Student: The target is bacterial Ribonuclease 3: MSSQEGVYIQLLVQEEKNVLNAISFLKLPGCIGKDTLFVALVHKSYAYENSGENRKLISNERLEFLGDAVLELVISEFLFNNYDLTEGEMSKARAVIGSETILSKVAQNIGLNNFLFLGKGEEMQGGRKKSSILSDALEALFAAIYLCCGYEKVKEYIINNMKEYIEDAVEGNLFLDYKTKLQEITQDYAKKLPEYILLNVSGPPHSRKYKVAVKLEDKILGIGEGFSKKFAEQLAAKAACEKIIEDKKEGKERNFKNGQSKKD

The starting nanobody, numbered sequentially along its chain, is: QVKLEESGGGLVQAGGSLRLSCAASGSTRGGYRLGWFRQAPGKEREFVADIRWLSRTTYYADSVKGRFTIYRDNYKNTVYLQMNSLKPEDTAVYYCNAFNRYRGEEYWGQGTQVTVSS

Structure prediction before any mutation:
């Protein structure tokens, strides 16, 4: 039921059937409301195509907004209570856990994608697999659980379904994908792919430390070190991304100081 | 500061079963993998199994897969190793291990003897 208009919205038979199936399949708490869950599952493309004079649908956008805050609170509280981390470390872990990449993976893992209401055009374009659509829907789902069931229930749901990603983030095994970001940057300005080189492996067998460089055409762009090769590669890519960004800024400042900039 | 105390070792005939326990005390919540290594006479210490704190994801050495099960009780802060279908090759001192990858911290128990007779 939409609170914005005071208009009573009834679910179509097929919509209600899908919502009821979602409750069971997604293992949602029994306190979940069918109307609120329906809104969480409605992408704007579906709302647009299926609204008219006799029916006005609301998309999940407002629920997504609320769900982002709910997720941030749950994760912040969980890290604060359960880990010996500094504020900076907690901020980094929270950002990774709440990223579009991770939320879309969680959405797929629980099967949320199967229950989304998408417009025909969006469906044909593969919208059911789009990370942004999945991420937004998951946050909307969290908001629906929060509104219908309260904080403790949504906290339980979030933690139970995100455990591995929380642990990976805290252990430094999960990062925003800097390797992909670097590839996009180097492809854009140099039309080349970065290459990762293992420089050193040290330490005992169950606690090996890997040192990795990333280079482009024999130039080292960054170096990273960590307790797995993948982790070290991500850190090398991160360093490379940061170096490229800083070099662009210094180039712009030198151009401005050495002569009149066209922009300012 | 993490302290680990193992128990449950002993003598058992081949094909038998044993359950090892390791009680952890101190700051073992969050970030510590708990697990087991073993060392046979004259051999190097080898990985057996471990389990994550939150997700409880488990990992096993190939030599024990399907025979050994690791699990934990968060209330007791205790990790268990259920060892079934024991072979004489499983004879070793079994060590409980706690490892925090983020901080690079590692702790060991004193070990418990497991002997599997033919």
């Amino acid at each position: 039921m939409s609170s914005q208009e005071g208009v009573y919205i009834q679910l179509l038979v097929q919509e209600e059937k899908n919502v009821l199936n979602a409750i069971s399949f997604l293992k949602l708490p029994g306190c979940i409301g069918k109307d609120t869950l329906f809104v969480a599952l409605v992408h704007k493309s579906y709302a647009y195509e299926n609204s008219g004079e006799n029916r006005k649908l609301i998309s999940n956008e407002r629920l997504e907004f609320l769900g982002d805050a709910v997720l941030e609170l749950v994760i912040s509280e969980f890290l604060f209570n359960n880990y010996d981390l500094t504020e900076g470390e907690m901020s980094k872990a929270r950002a990774v856990i709440g990223s579009e990449t991770i939320l879309s993976k969680v959405a797929q893992n629980i099967g949320l994608n199967n229950f989304l209401f998408l417009g025909k055009g969006e469906e044909m374009q593969g919208g059911r697999k789009k990370s942004s659509i999945l991420s937004d829907a998951l946050e909307a789902l969290f908001a629906a659980i929060y509104l219908c069931c309260g904080y403790e229930k949504v906290k339980e749901y979030i933690i139970n379904n995100m455990k591995e990603y929380i642990e990976d983030a805290v252990e430094g095994n999960l990062f925003l994908d800097y390797k992909t970001k670097l590839q996009e940057i180097t492809q854009d300005y140099a039309k080349k792919l970065p290459e990762y080189i293992l420089l050193n492996v040290s330490g005992p067998p169950h606690s090996r430390k890997y040192k990795v460089a990333v280079k482009l055409e024999d130039k080292i762009l960054g170096i990273g070190e960590g307790f797995s090769k993948k982790f070290a590669e991500q850190l090398a890519a991160k360093a490379a991304c940061e170096k490229i960004i800083e070099d662009k800024k210094e180039g712009k400042e030198r151009n401005f100081k050495n002569g009149q900039s066209k922009k300012d | 500061q993490v302290k680990l105390e193992e128990s449950g070792g002993g003598l058992v005939q081949a094909g038998g079963s044993l359950r090892l326990s390791c009680a952890a005390s101190g700051s073992t919540r969050g970030g510590y993998r708990l697990g087991w290594f073993r060392q046979a006479p004259g051999k190097e210490r080898e990985f057996v199994a471990d389990i994550r704190w939150l997700s409880r994801t488990t990992y096993y050495a190939d030599s024990v897969k399907g025979r050994f099960t690791i699990y934990r009780d968060n209330y007791k802060n205790t990790v268990y190793l259920q060892m079934n279908s024991l072979k004489p090759e499983d004879t070793a001192v079994y060590y409980c291990n706690a490892f925090n990858r983020y901080r690079g911290e590692e702790y060991w128990g004193q070990g418990t003897q497991v002997t599997v007779s033919s």

Structures, and any gain or loss of binding, are computed here rather than measured.

What happens in the first trial, with G30S in CDR1 and L54I in CDR2?

Tutor: G30 only grazes the target's N82 and Y83, while L54 packs against its F78, K163, I166 and E167. The pair is computed to be unfavorable. No reliable binding pose emerges, and either replacement could be responsible.

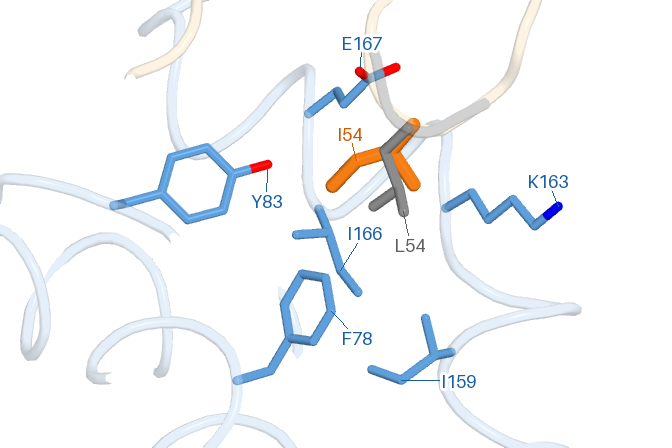
L54I on the earlier pose near target F78, K163 and I166, with the old side chain gray, the new one orange and target residues blue. Only one of the repeated predictions is pictured each time, with dashes for its possible hydrogen bonds; some don't hold up in repeat predictions, and the text doesn't count them.

Student: And L54I alone?

Tutor: Besides that packing, L54 makes a backbone hydrogen bond to the target's E167. The replacement is expected to reduce affinity, again without a dependable pose. Isoleucine is just as hydrophobic but branches nearer the backbone, so shape probably matters here.

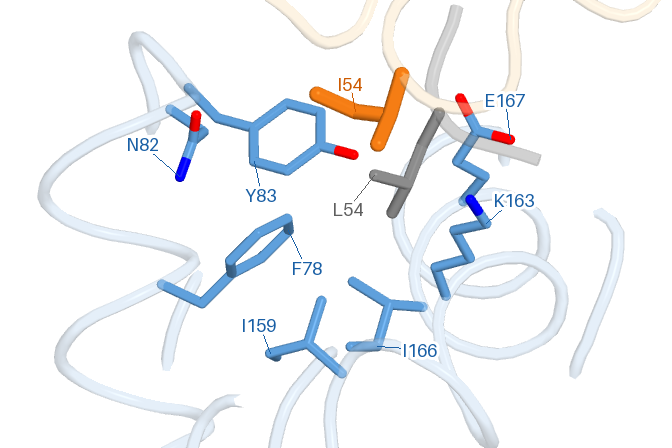
L54I with target F78, I159, K163 and I166.

Student: What about R52K in CDR2?

Tutor: R52 rests on the target's E167 and forms salt bridges with E167, D168 and E171. Lysine is computed to be unfavorable, and its pose is uncertain. It keeps the charge, but perhaps cannot span this acidic cluster as arginine's broad guanidinium group does.

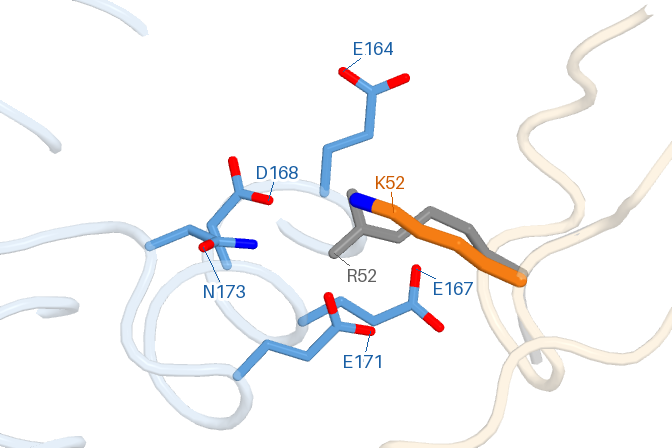
R52K on the earlier pose near target E167, D168 and E171.

Student: How does S55T in CDR2 fare with Y102R in CDR3?

Tutor: S55 hydrogen-bonds to the target's E167. Y102 lies against its L85, E89 and E171, and hydrogen-bonds to E89. Together the replacements are expected to enhance affinity, and both enter the working design.

T55 keeps the hydrogen bonds and adds packing on target K163 and E164. R102 packs on E89 and G172 and hydrogen-bonds to the backbone of A169 and V170. The pose shifts, bringing new CDR1 contacts with target N82 and D84 but taking the binder's W53 off F78. An extra methyl group and a positive charge near acidic residues could both help, but their effects are not separated.

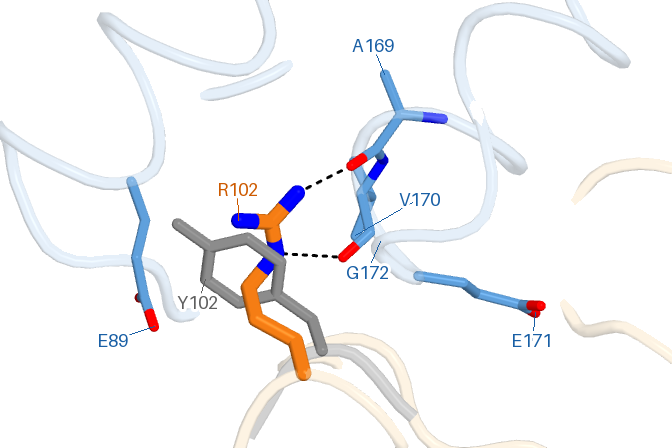
Y102R, with the old binder laid onto the new pose, near target E89, A169 and V170.

Student: What does R101V do in CDR3?

Tutor: In the working design, R101 only brushes the target's E171, G172 and N173. Valine is computed to be favorable and is kept. It packs on E171, as R102 now does, and in the shifted pose W53 regains target F78. A backbone hydrogen bond from binder G30 to target N82 appears, while one from R29 to D84 disappears. A compact side chain may seat better than a long, underused one.

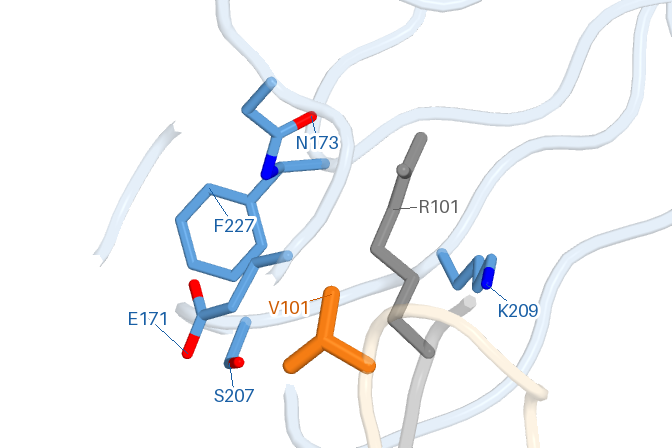
R101V, with the old binder laid onto the new pose, near target E171, N173 and F227.

Student: And N97L, at the base of CDR3?

Tutor: N97 has no lasting contact with the target. The replacement is expected to reduce affinity. Leucine makes no steady contact either, but the pose moves, reversing that exchange of backbone bonds and pulling W53 and V101 off target F78 and E171. The effect is presumably indirect, perhaps through how the loop is supported.

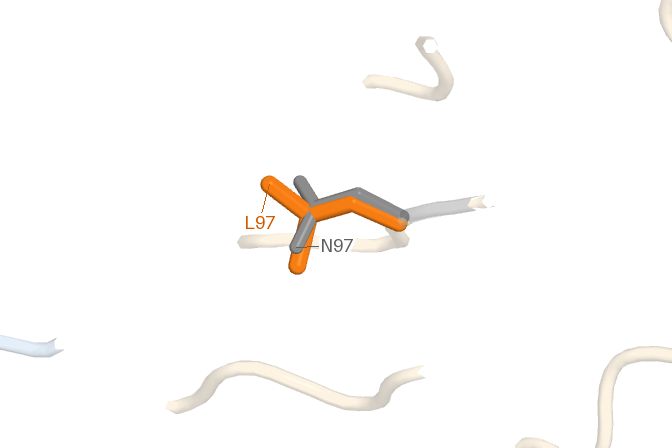
N97L, with the old binder laid onto the new pose and no target residue close enough to draw.

Student: What about D50N with L54F, both in CDR2?

Tutor: D50 has no steady target contact, and L54 sits against target F78, K163, I166 and E167. This trial is computed to be unfavorable. N50 just skims target S207, while F54 keeps F78 and K163 and reaches I159 but stops packing on I166 and E167. Contacts elsewhere shift much as with N97L. The ring may be too bulky, though D50N could also contribute.

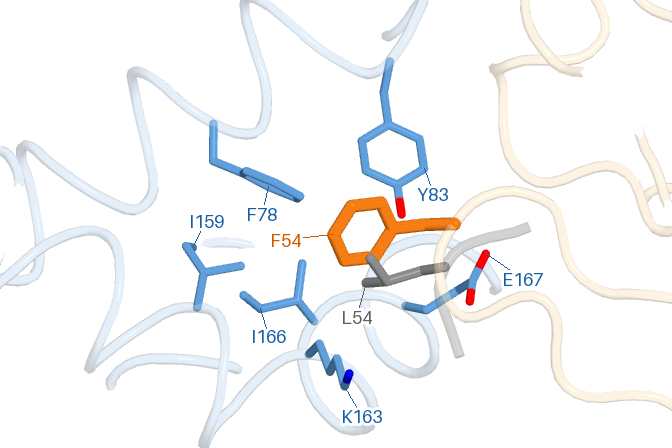
L54F with target F78, I159, K163 and I166.

Student: Suppose R33K in CDR1 accompanies W53I in CDR2?

Tutor: R33 forms a salt bridge with the target's E171, and W53 lies against its F78, N82 and Y83. The pair is expected to reduce affinity sharply, leaving no trustworthy pose. Losing arginine's reach, tryptophan's broad ring, or both could explain it.

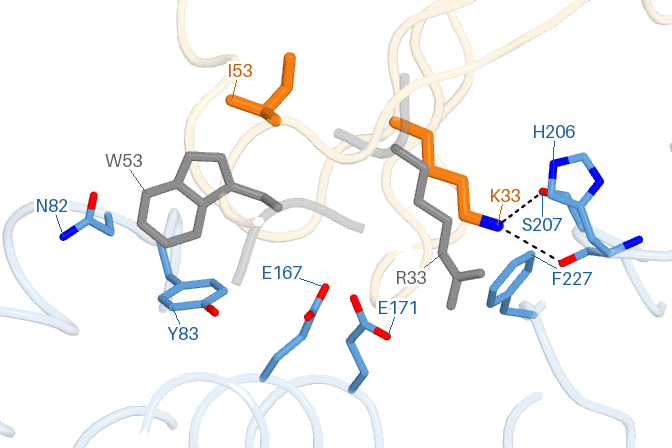
R33K and W53I with target N82, Y83 and E171.

Student: How do T55S and R102S compare with the working design?

Tutor: T55 packs on target K163, E164 and E167, while R102 touches E171 and bonds to the backbone of A169 and V170. The two serines are computed to be unfavorable. The pose shifts, S55 keeps its hydrogen bonds to E167 but loses the packing, and S102 hardly reaches target L85 and V170. Both seem too small, though their shares of the loss are unknown.

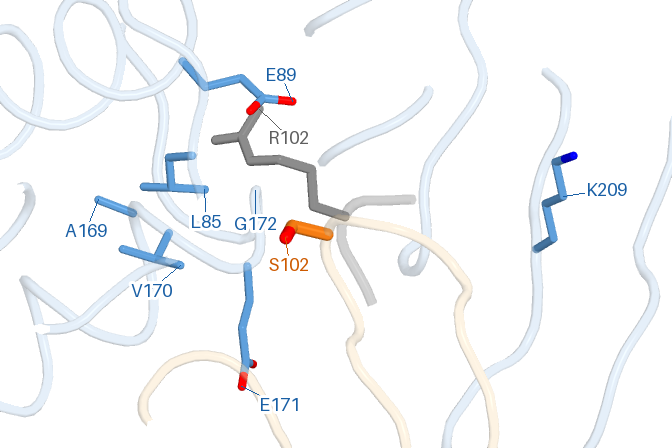
R102S with target E89, A169, V170 and E171.

Student: What does L54I do in the present working design?

Tutor: L54 still packs on target F78, K163, I166 and E167. Here isoleucine is expected to reduce affinity greatly. It keeps F78 and the backbone bond to E167, but otherwise packs on N82 and Y83. The binder's W53 loses its packing on F78 and N82, and G30 loses its bond to N82. New contacts from W53 to the N82 backbone and from F99 to target K209 apparently do not compensate. Isoleucine seems to intrude on tryptophan's place.

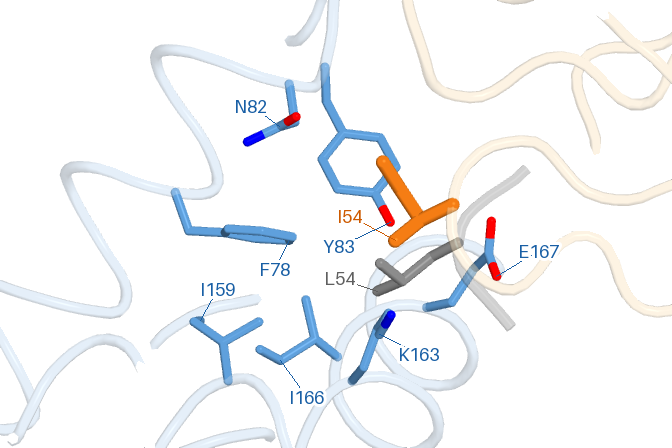
L54I with target F78, N82, Y83 and I166.

Student: And R52P with G104F in CDR3?

Tutor: R52 bridges the target's E167, D168 and E171, whereas G104 has no regular contact. The combination is computed to be strongly unfavorable, with no credible pose. Proline cannot form those salt bridges, and either replacement might distort its loop.

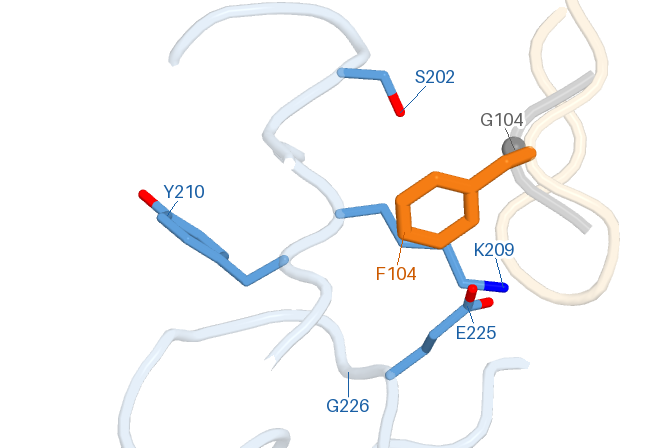
G104F on the earlier pose near target K209, Y210 and E225.

Student: What about G31I in CDR1 with L54R?

Tutor: G31 lightly touches target Y83, and L54 occupies the patch around F78 and I166. These replacements are expected to reduce affinity substantially, and the pose is unresolved. Arginine would put charge into a largely hydrophobic spot beside target K163, while isoleucine might crowd CDR1.

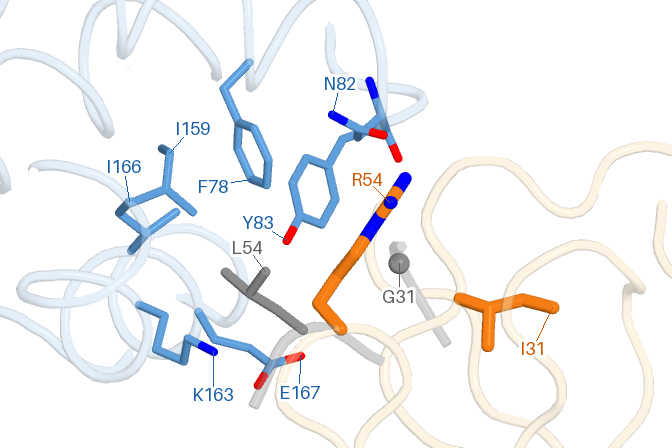
L54R and G31I on the earlier pose near target F78, Y83 and K163.

Student: How about R52Q with G104P?

Tutor: Again, R52 holds the target's acidic cluster and G104 makes no steady contact. The result is computed to be highly unfavorable, without a reliable pose. Glutamine can hydrogen-bond but lacks the charge, and proline may separately constrain CDR3.

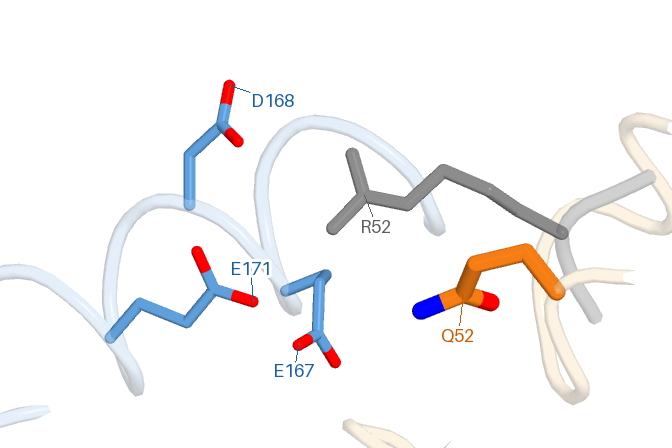
R52Q with target E167, D168 and E171.

Student: And R52H with Y59R, also in CDR2?

Tutor: Y59, unlike the salt-bridging R52, has no persistent target contact. A large reduction in affinity is expected, and no convincing pose appears. Histidine is shorter and usually neutral, and an arginine at 59 evidently does not make up for it, though that replacement may carry its own cost.

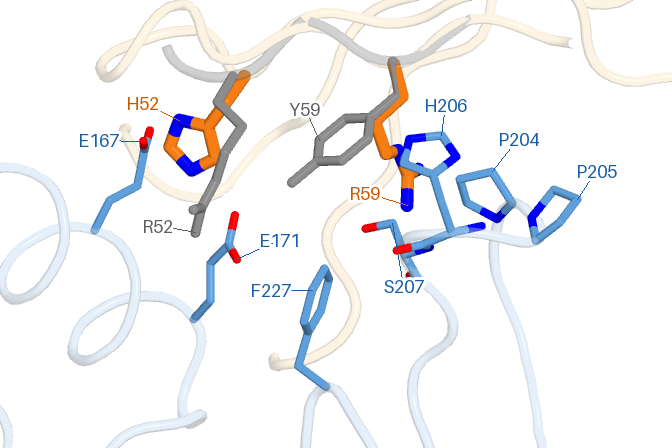
R52H and Y59R on the earlier pose near target E167, E171 and H206.

Student: What does E106Q do in CDR3?

Tutor: E106 makes no steady contact with the target. Glutamine is computed to be favorable and joins the working design. It makes no steady contact either, so contacts do not explain the gain. Removing a negative charge might suit this acidic site, but that is speculation.

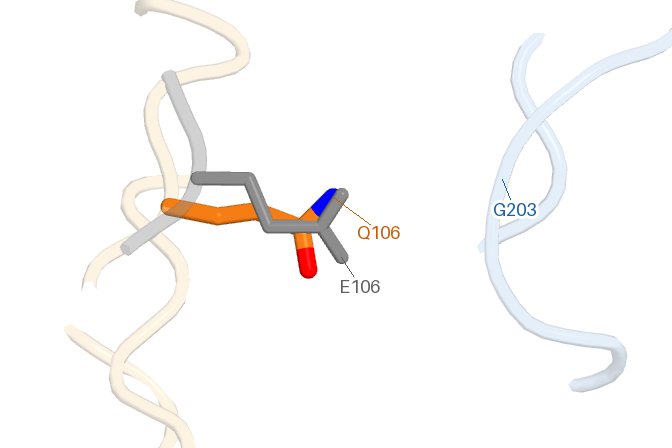
E106Q with target G203.

Student: What about G31I with F99Y in CDR3?

Tutor: G31 grazes the target's Y83, and F99 packs on its S207. This pair is expected to reduce affinity markedly, with no dependable pose. Both trials containing G31I fare badly, which makes it suspect, but it never appears alone, and tyrosine's added hydroxyl could also fit poorly.

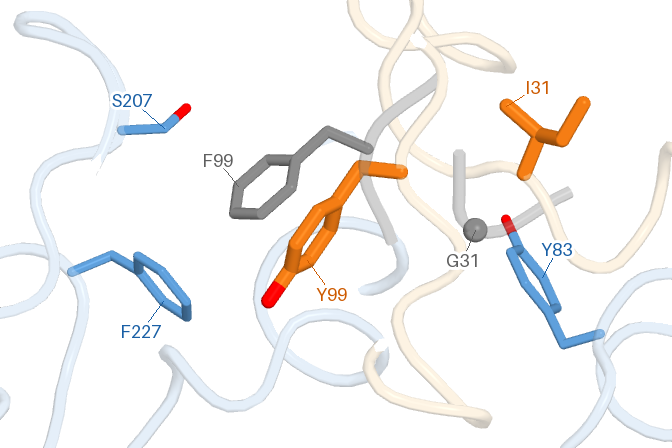
F99Y and G31I on the earlier pose near target Y83, S207 and F227.

Student: And L54K?

Tutor: L54 remains against target F78, K163, I166 and E167. Lysine is computed to be very unfavorable, and no pose is well supported. Together with isoleucine, phenylalanine and arginine, it suggests that this spot needs both leucine's nonpolar character and its shape.

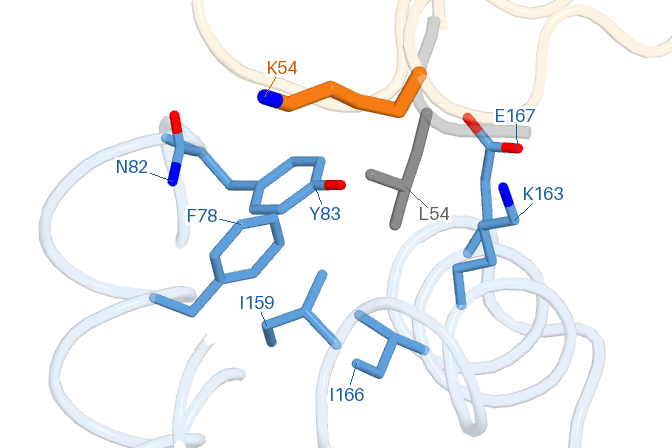
L54K on the earlier pose near target F78, K163 and I166.

Student: Which design is best overall?

Tutor: The one carrying S55T, R101V, Y102R and E106Q: QVKLEESGGGLVQAGGSLRLSCAASGSTRGGYRLGWFRQAPGKEREFVADIRWLTRTTYYADSVKGRFTIYRDNYKNTVYLQMNSLKPEDTAVYYCNAFNVRRGEQYWGQGTQVTVSS

It is expected to have much higher affinity than the start, although its modelled interface is only moderately certain.

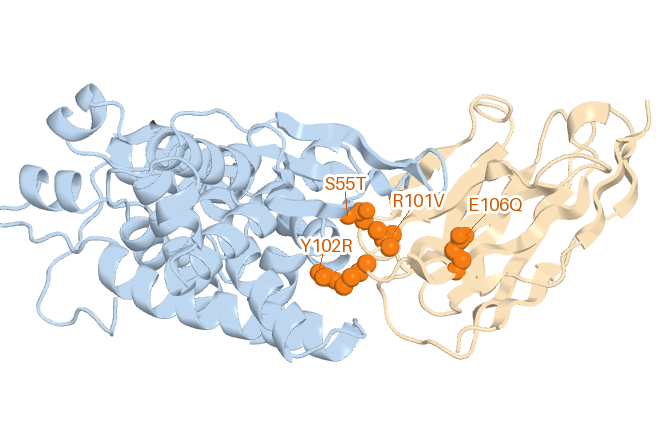
The final complex, with the target pale blue, the binder pale orange and side chains differing from the start as orange spheres.

Student: So what does this target want from a binder?

Tutor: The predictions favor a CDR2 anchor, with arginine at 52 against the target's E167, D168 and E171, and leucine at 54 against its F78 and I166. Tryptophan at 53 covers target F78, N82 and Y83, threonine at 55 combines hydrogen bonding to E167 with packing, and arginine at 33 pairs with E171, though none of those residues was varied alone.

In CDR3, they favor a compact valine at 101 against target E171 and F227, and a neutral glutamine at 106. Arginine at 102, introduced alongside T55, reaches the backbone of A169 and V170, while the binder's R103 pairs with target E89 and F99 rests on S207.

They argue against replacing R52, even with lysine, against charge or a different shape at 54, and against leucine at 97. Replacing the glycines at 30, 31 and 104 also looks risky, although that evidence comes only from paired replacements.